Researcher: The target is an 8-oxo-dGTP diphosphatase from Halodesulfovibrio. The site combines hydrophobic strand residues and charged side chains with neighbouring loops, and the binder is a helical miniprotein of 75 residues.

Target sequence: MKKAITVVAGIVWDGERYLAARRPANAPFGGFWEFPGGKIEPGETPEAALVREFQEELDITPTEWKYWQTLTHEYEELIVTLLFFHITAFEGTLIPQEGHTVQWVMPHEACELDFLKADIPIVQALTTLA

Starting binder: MSAREEIKELFERAVEKIIERIGEEKLSKEELKRAFRLIEEIYEEFKDAPDAYDLIPAAEALDGVFEYFEKLKKR

In silico complex, binder last:
């Protein structure tokens, strides 16, 4: 049976720009860009996972969010369900905790960044949001 | 289960599936050695990954190996 996981990811907005995170150079796919987030743990709601992951990765606490959409990616040995949330408010000072470099980008600028393949449909969809 | 354990399980299942597919086909010893070397190289990159989000790029890399060996089977 193929392994299945559910992952939450957050699009953090500051005006018309959103937060893009670049993986550390010595990590797998180092230098590629992604949306912050992570796996939902057993017994955890998606919203709790979102808050926990942002606290762990960026030292911020989301306070306003809205579910946006779900993507499913099927690989030979893995099925991934990605739950994307818009995050429109947070508390704390954003400080990467895991070696990421962060950048606030306009949606059209993000198309020039090397995002992980699984995230590319989201980067493209964000260019057409009203 | 930790992200390290989940990555290890992903690679172990990939090895098992390659053995099944290659064992049913006419691949040479050199092709088998190359397949397992490619998986090992990818595993070495991901074995110390910090979180489960790394399962996605690991799965993508493994799909590339499967596609490569599907092409070899067609000769």
């Amino acid at each position: 049976m193929k392994k299945a996981i559910t992952v939450v990811a957050g699009i953090v907005w500051d005006g018309e720009r959103y937060l893009a995170a670049r993986r550390p150079a010595n990590a797998p796919f180092g230098g590629f860009w992604e949306f912050p987030g992570g796996k939902i743990e057993p017994g955890e709601t998606p919203e709790a996972a979102l808050v926990r992951e942002f606290q762990e990765e960026l030292d911020i606490t989301p306070t306003e969010w809205k579910y946006w959409q779900t993507l499913t990616h099927e690989y030979e040995e893995l099925i991934v369900t990605l739950l994307f949330f818009h995050i429109t408010a947070f508390e704390g000072t954003l400080i990467p905790q895991e070696g990421h470099t962060v950048q606030w980008v306009m949606p059209h600028e993000a198309c020039e960044l090397d995002f992980l393949k699984a995230d590319i449909p989201i980067v493209q969809a964000l260019t057409t949001l009203a | 289960m930790s992200a390290r354990e989940e990555i290890k399980e992903l690679f172990e299942r990939a090895v098992e599936k390659i053995i099944e597919r290659i064992g049913e086909e006419k691949l040479s010893k050199e092709e088998l050695k190359r397949a397992f070397r490619l998986i090992e190289e990818i595993y070495e990159e991901f074995k110390d990954a910090p979180d489960a989000y790394d399962l996605i790029p690991a799965a993508e890399a493994l799909d590339g190996v499967f596609e490569y060996f599907e092409k070899l089977k067609k000769r």

Modeller: All the structures and outcomes here are computed, and none has been measured.

Researcher: Does a binder with Leu10Ile, Glu24Pro and Pro50Asp still hold onto the target as well as the starting design?

Modeller: Yes, it is predicted to hold on better, and it becomes the current lead. In the first helix, Ile10 keeps leucine's contact with target Glu77 and also reaches target Lys3. Binder loop positions 24 and 50 make no steady contact before or after. Because the substitutions come together, none can take the credit alone.

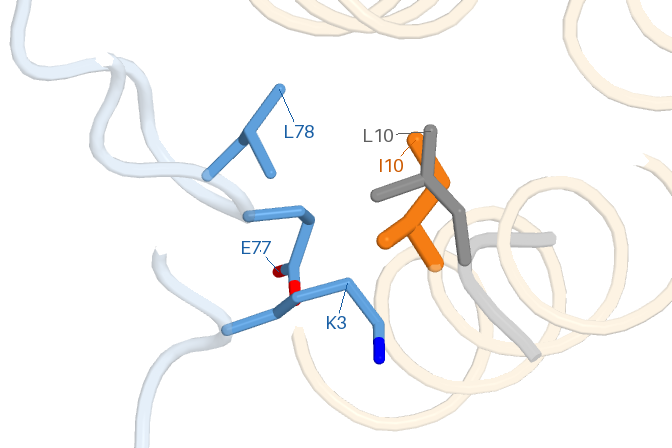
Leu10Ile near target Lys3, Glu77 and Leu78, with the old side chain gray, the new one orange and target residues blue. These views use one predicted model apiece and draw its polar contacts as dashes; the description keeps to bonds found in a majority of the models.

Researcher: Which way does Leu55Thr, in the third helix, shift affinity?

Modeller: Downward, by prediction. Leu55 rests against target Ile5, whereas threonine meets target Leu78. Binder Ile10 also loses target Lys3, although the binder's Met1 backbone gains a hydrogen bond to target Lys39. A smaller, more polar side chain probably covers the hydrophobic strand less well.

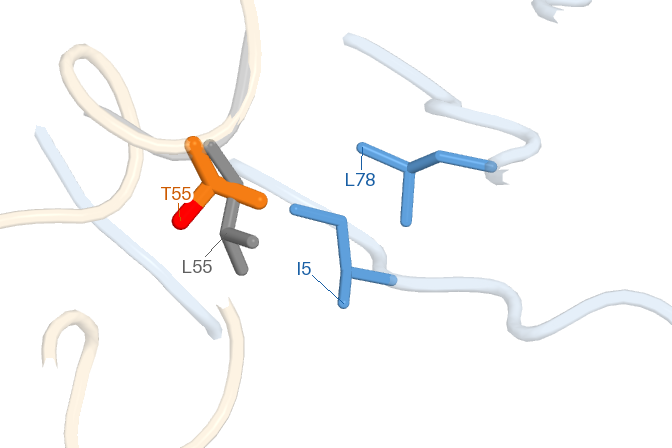
Leu55Thr beside target Ile5 and Leu78.

Researcher: If Ala59Phe were the only difference from the current lead, would binding remain the same?

Modeller: No, predicted binding falls sharply. Ala59, in the third helix, sits against target Tyr75 and Leu78, and with phenylalanine the binder cannot be placed reliably. The space probably fits a methyl group but not a ring.

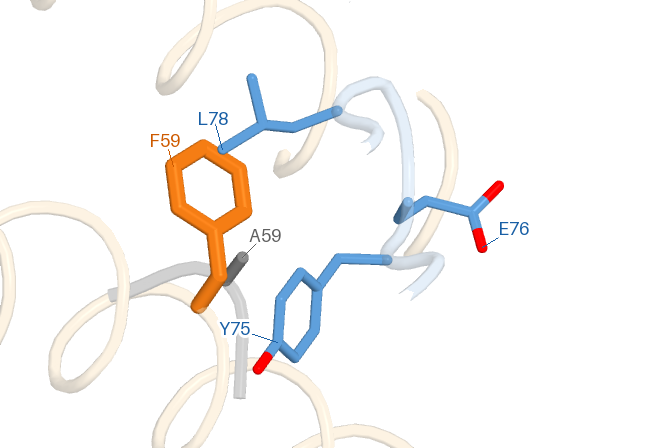
Ala59Phe with target Tyr75, Glu76 and Leu78.

Researcher: Does the Phe46Tyr variant hold on as well as the lead?

Modeller: No, it is expected to hold on less well. Either ring, projecting from the second helix, lies against target Pro28 and Phe29, though binder Ile10 loses target Lys3 in the variant. The added hydroxyl may suit this nonpolar patch poorly, but the contacts don't settle it.

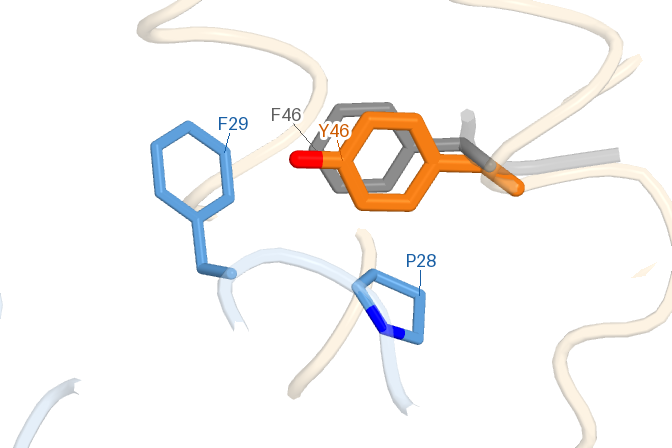
Phe46Tyr beside target Pro28 and Phe29.

Researcher: In which direction does Leu55Phe move affinity?

Modeller: Predicted affinity drops. Leucine's contact with target Ile5 gives way to an uncertain binding arrangement. Since threonine also does worse, this position seems to need both leucine's shape and its hydrophobicity.

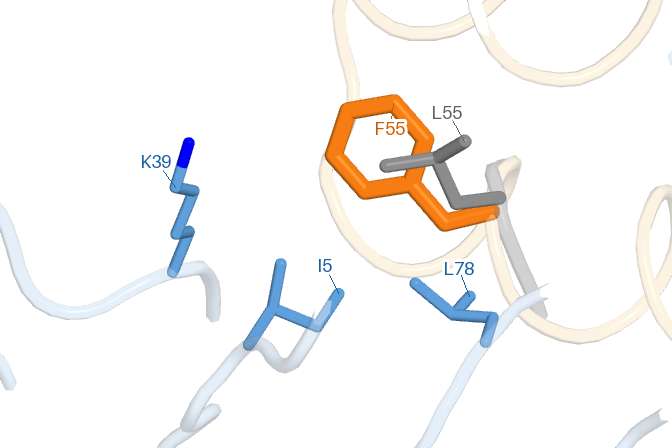
Leu55Phe with target Ile5, Lys39 and Leu78.

Researcher: With Ile22Leu as the only change, would binding stay the same?

Modeller: No, it is predicted to increase, and this variant becomes the current lead. Neither side chain at this first-helix position touches the target steadily, so contacts don't explain the gain. Better packing within the binder is one possibility.

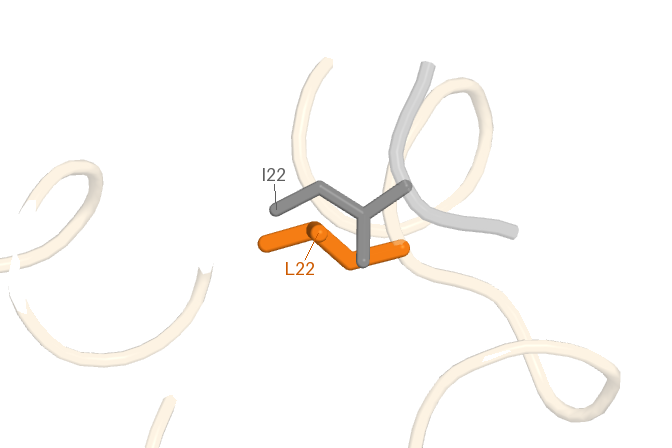
Ile22Leu, with no target residue near enough to draw.

Researcher: Does the Arg21Ile variant keep the same grip?

Modeller: No, its modelled grip is weaker. Arg21, in the first helix, forms a salt bridge with target Glu76, while isoleucine makes no lasting contact. Losing that charge pair beside an acidic loop is the likely cost.

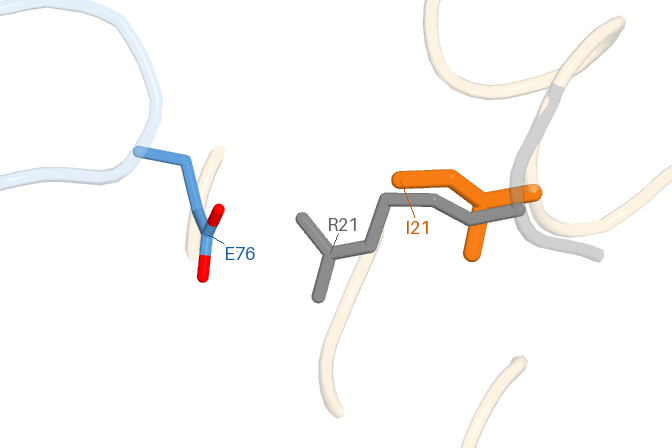
Arg21Ile near target Glu76.

Researcher: Where do Glu6Lys, Glu60Gly and Asp63Arg together take affinity?

Modeller: Far downward in the prediction, with no dependable placement of the binder. In the lead, Glu6 in the first helix pairs with target Lys3 and Lys39. In the third, Glu60 hydrogen-bonds to the target's Tyr75 and Ala118 backbone, and Asp63 to its Glu76 backbone. The charge reversals may bring repulsion, and glycine may loosen the helix, but their effects can't be separated.

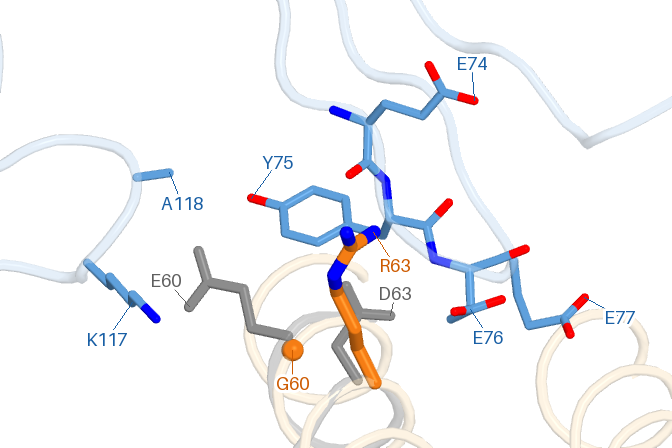
Asp63Arg and Glu60Gly, laid onto the earlier design's pose, near target Tyr75, Glu76 and Ala118.

Researcher: Would binding be unchanged with Ile10Leu, Tyr53Thr and Ile56Tyr?

Modeller: No, computed binding decreases greatly. Leu10 keeps target Glu77 but loses Lys3. In the third helix, position 53 trades target Val7 and Gly37 for Gly38, while Tyr56 reaches beyond target Val80 to Tyr75, Leu82 and Ala118. Despite some new packing elsewhere, binder Glu60 loses its hydrogen bonds and Glu9 its salt bridge to target Lys3. The bulkier Tyr56 may displace Glu60, though no variant isolates that.

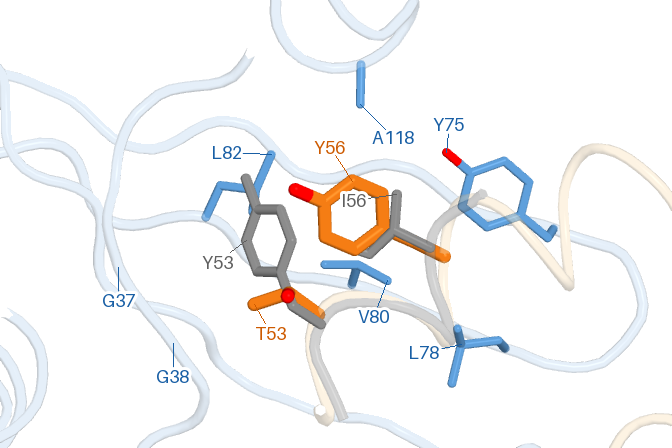
Ile56Tyr and Tyr53Thr with target Gly37, Gly38, Tyr75, Val80, Leu82 and Ala118.

Researcher: Does the Phe66Lys variant hold on as well as the lead?

Modeller: No, it is predicted to hold on less well. Phe66, in the third helix, lies against target Glu76. Lysine keeps that contact and adds salt bridges to target Glu76 and Glu77, but binder Asp63 now sits close to the like charge of that Glu76. The new pairs may not repay this repulsion and the loss of the ring.

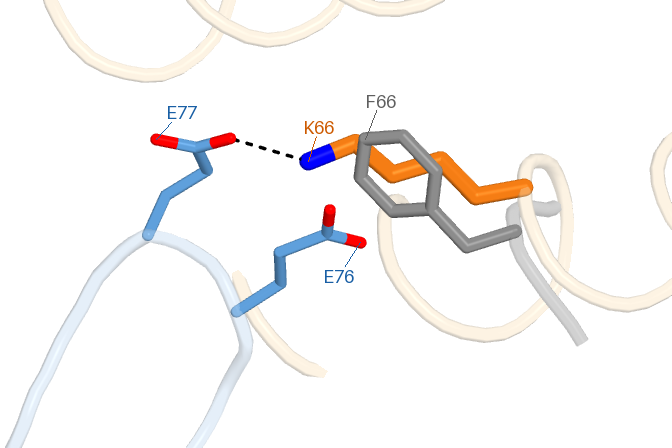
Phe66Lys beside target Glu76 and Glu77.

Researcher: Which way does Leu55Thr shift affinity now that the lead carries Leu22?

Modeller: Steeply downward, by prediction. Leucine again contacts target Ile5, but this time the threonine variant has no reliable docked position. The direction matches the earlier result, though the contacts don't explain the larger drop.

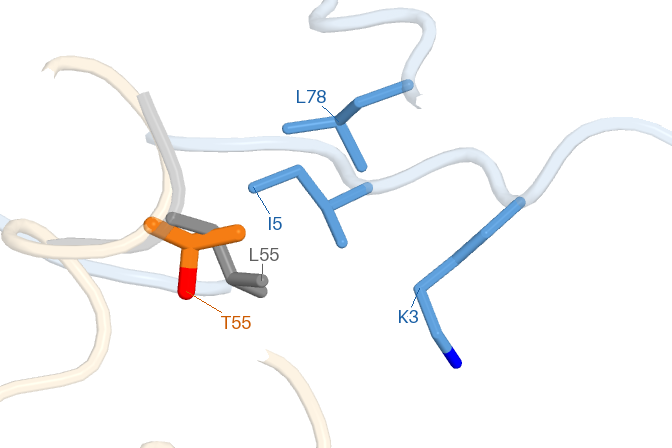
Leu55Thr with target Lys3, Ile5 and Leu78.

Researcher: If Leu55Phe, Ile56Val and Glu60Pro were the only differences, would binding remain the same?

Modeller: No, a large decrease is expected, and how the variant sits is uncertain. In the lead, Leu55 meets target Ile5, Ile56 meets target Val80, and Glu60 hydrogen-bonds to target Tyr75 and Ala118. Proline cannot make those bonds and may bend the helix, while valine has less reach. Only Leu55Phe has appeared alone, and it does worse there too.

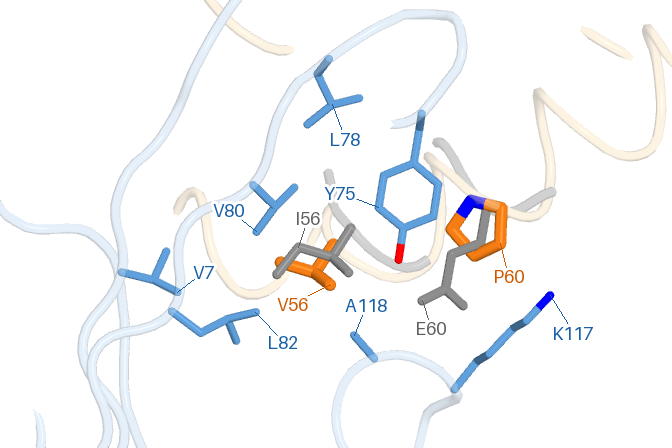
Ile56Val and Glu60Pro near target Tyr75, Val80 and Ala118.

Researcher: Does the Tyr53Lys variant still hold onto the target as well?

Modeller: Yes, and even better in the prediction, so it becomes the current lead. Lysine keeps tyrosine's contacts with target Val7 and Gly37. It also touches the target's Gly38, hydrogen-bonds to its Gly37 backbone and forms salt bridges with its Glu34 and Glu57. The long carbon chain probably preserves packing while delivering a positive charge to an acidic pocket.

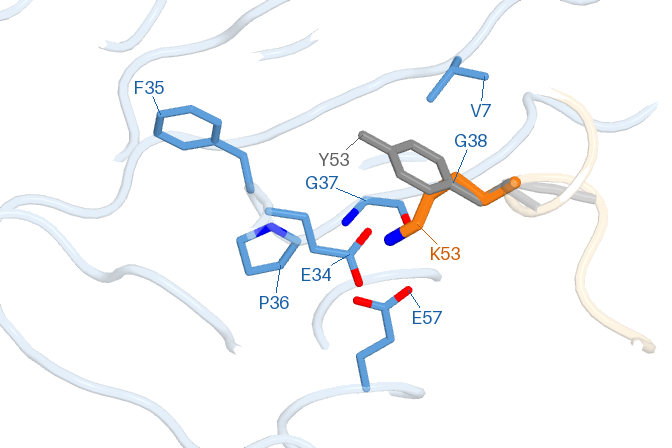
Tyr53Lys among target Val7, Glu34, Gly37, Gly38 and Glu57.

Researcher: In which direction do Arg13His, Ala14Val and Pro57Val move affinity?

Modeller: Downward, as modelled. In the first helix, His13 replaces a salt bridge to target Glu77 with a hydrogen bond and packing, and Val14 presses on that glutamate where alanine only grazes it. In the third, Val57 keeps target Phe29 and adds Leu116. Binder Asp51 moves clear of target Glu57's like charge, but binder Lys53 and Leu55 lose target Gly38 and Lys3, respectively. The losses may outweigh the gains, with no single substitution clearly responsible.

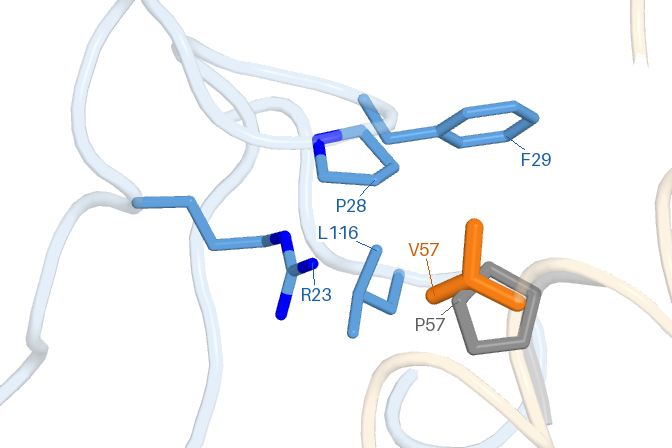
Pro57Val with target Arg23, Pro28, Phe29 and Leu116.

Researcher: With Lys53Ser alone, would binding stay the same?

Modeller: No, predicted binding is far weaker. Serine only brushes target Arg23, giving up lysine's salt bridges, hydrogen bond and packing, and binder Leu55 loses target Lys3. Serine presumably lacks both the reach and the charge for this pocket.

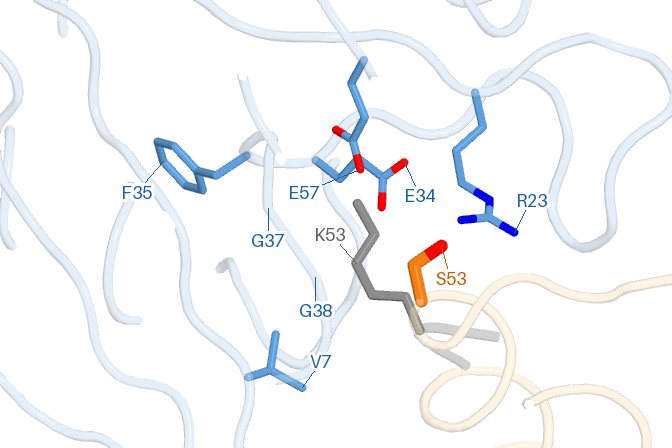
Lys53Ser with target Val7, Arg23, Glu34, Gly37 and Glu57.

Researcher: Does the Glu60Tyr variant hold on as well as the lead?

Modeller: No, it is expected to hold on much less well. Tyrosine lies against target Tyr75 and Lys117 but lacks glutamate's hydrogen bonds to the target's Tyr75 and Ala118 backbone. Binder Leu55 again loses target Lys3. Ring packing apparently cannot replace those polar links.

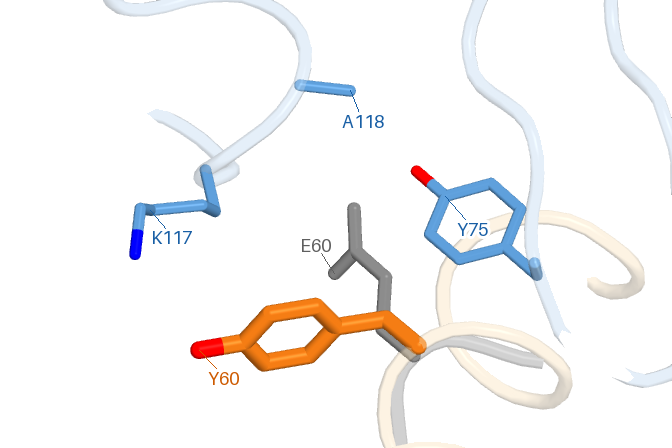
Glu60Tyr beside target Tyr75, Lys117 and Ala118.

Researcher: Which design is best overall?

Modeller: The current lead, carrying Leu10Ile, Ile22Leu, Glu24Pro, Pro50Asp and Tyr53Lys. It is predicted to bind far better than the starting design, with a confidently modelled interface.

Its sequence: MSAREEIKEIFERAVEKIIERLGPEKLSKEELKRAFRLIEEIYEEFKDADDAKDLIPAAEALDGVFEYFEKLKKR

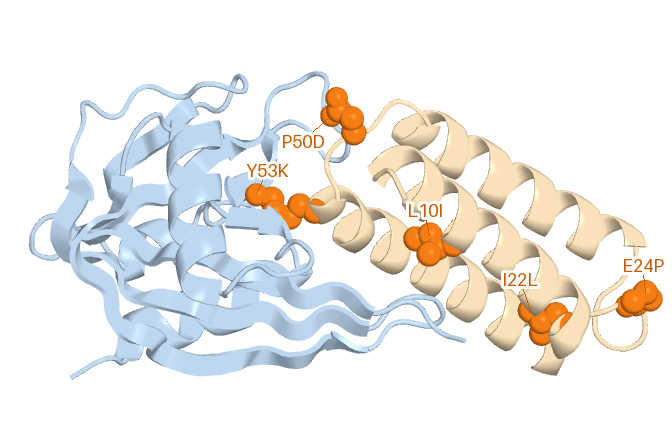
The whole final complex, with the target pale blue, the binder pale orange and side chains that differ from the start as orange spheres.

Researcher: What does this target want from a binder?

Modeller: The predictions favor an interface centred on the binder's third helix. Position 53 does best with lysine, long and positive enough to pair with target Glu34 and Glu57. Leucine suits position 55 against target Ile5, a small alanine suits 59 against target Tyr75 and Leu78, and glutamate at 60 supplies hydrogen bonds. Binder Ile56, Pro57 and Asp63 also make contacts, though their individual worth is unresolved.

Around that helix's central contacts, the predictions favor phenylalanine at binder positions 46 and 66, and arginine at 21. Binder Arg13 and Lys17 join that arginine in facing the target's acidic Glu76 and Glu77 loop, while binder Glu6 and Glu9 meet target lysines. They argue against bulk at 59, short side chains at 53, threonine or phenylalanine at 55, and trading the hydrogen bonds at 60 for ring packing. An added salt bridge is no guarantee: lysine improves predicted binding at 53 but weakens it at 66.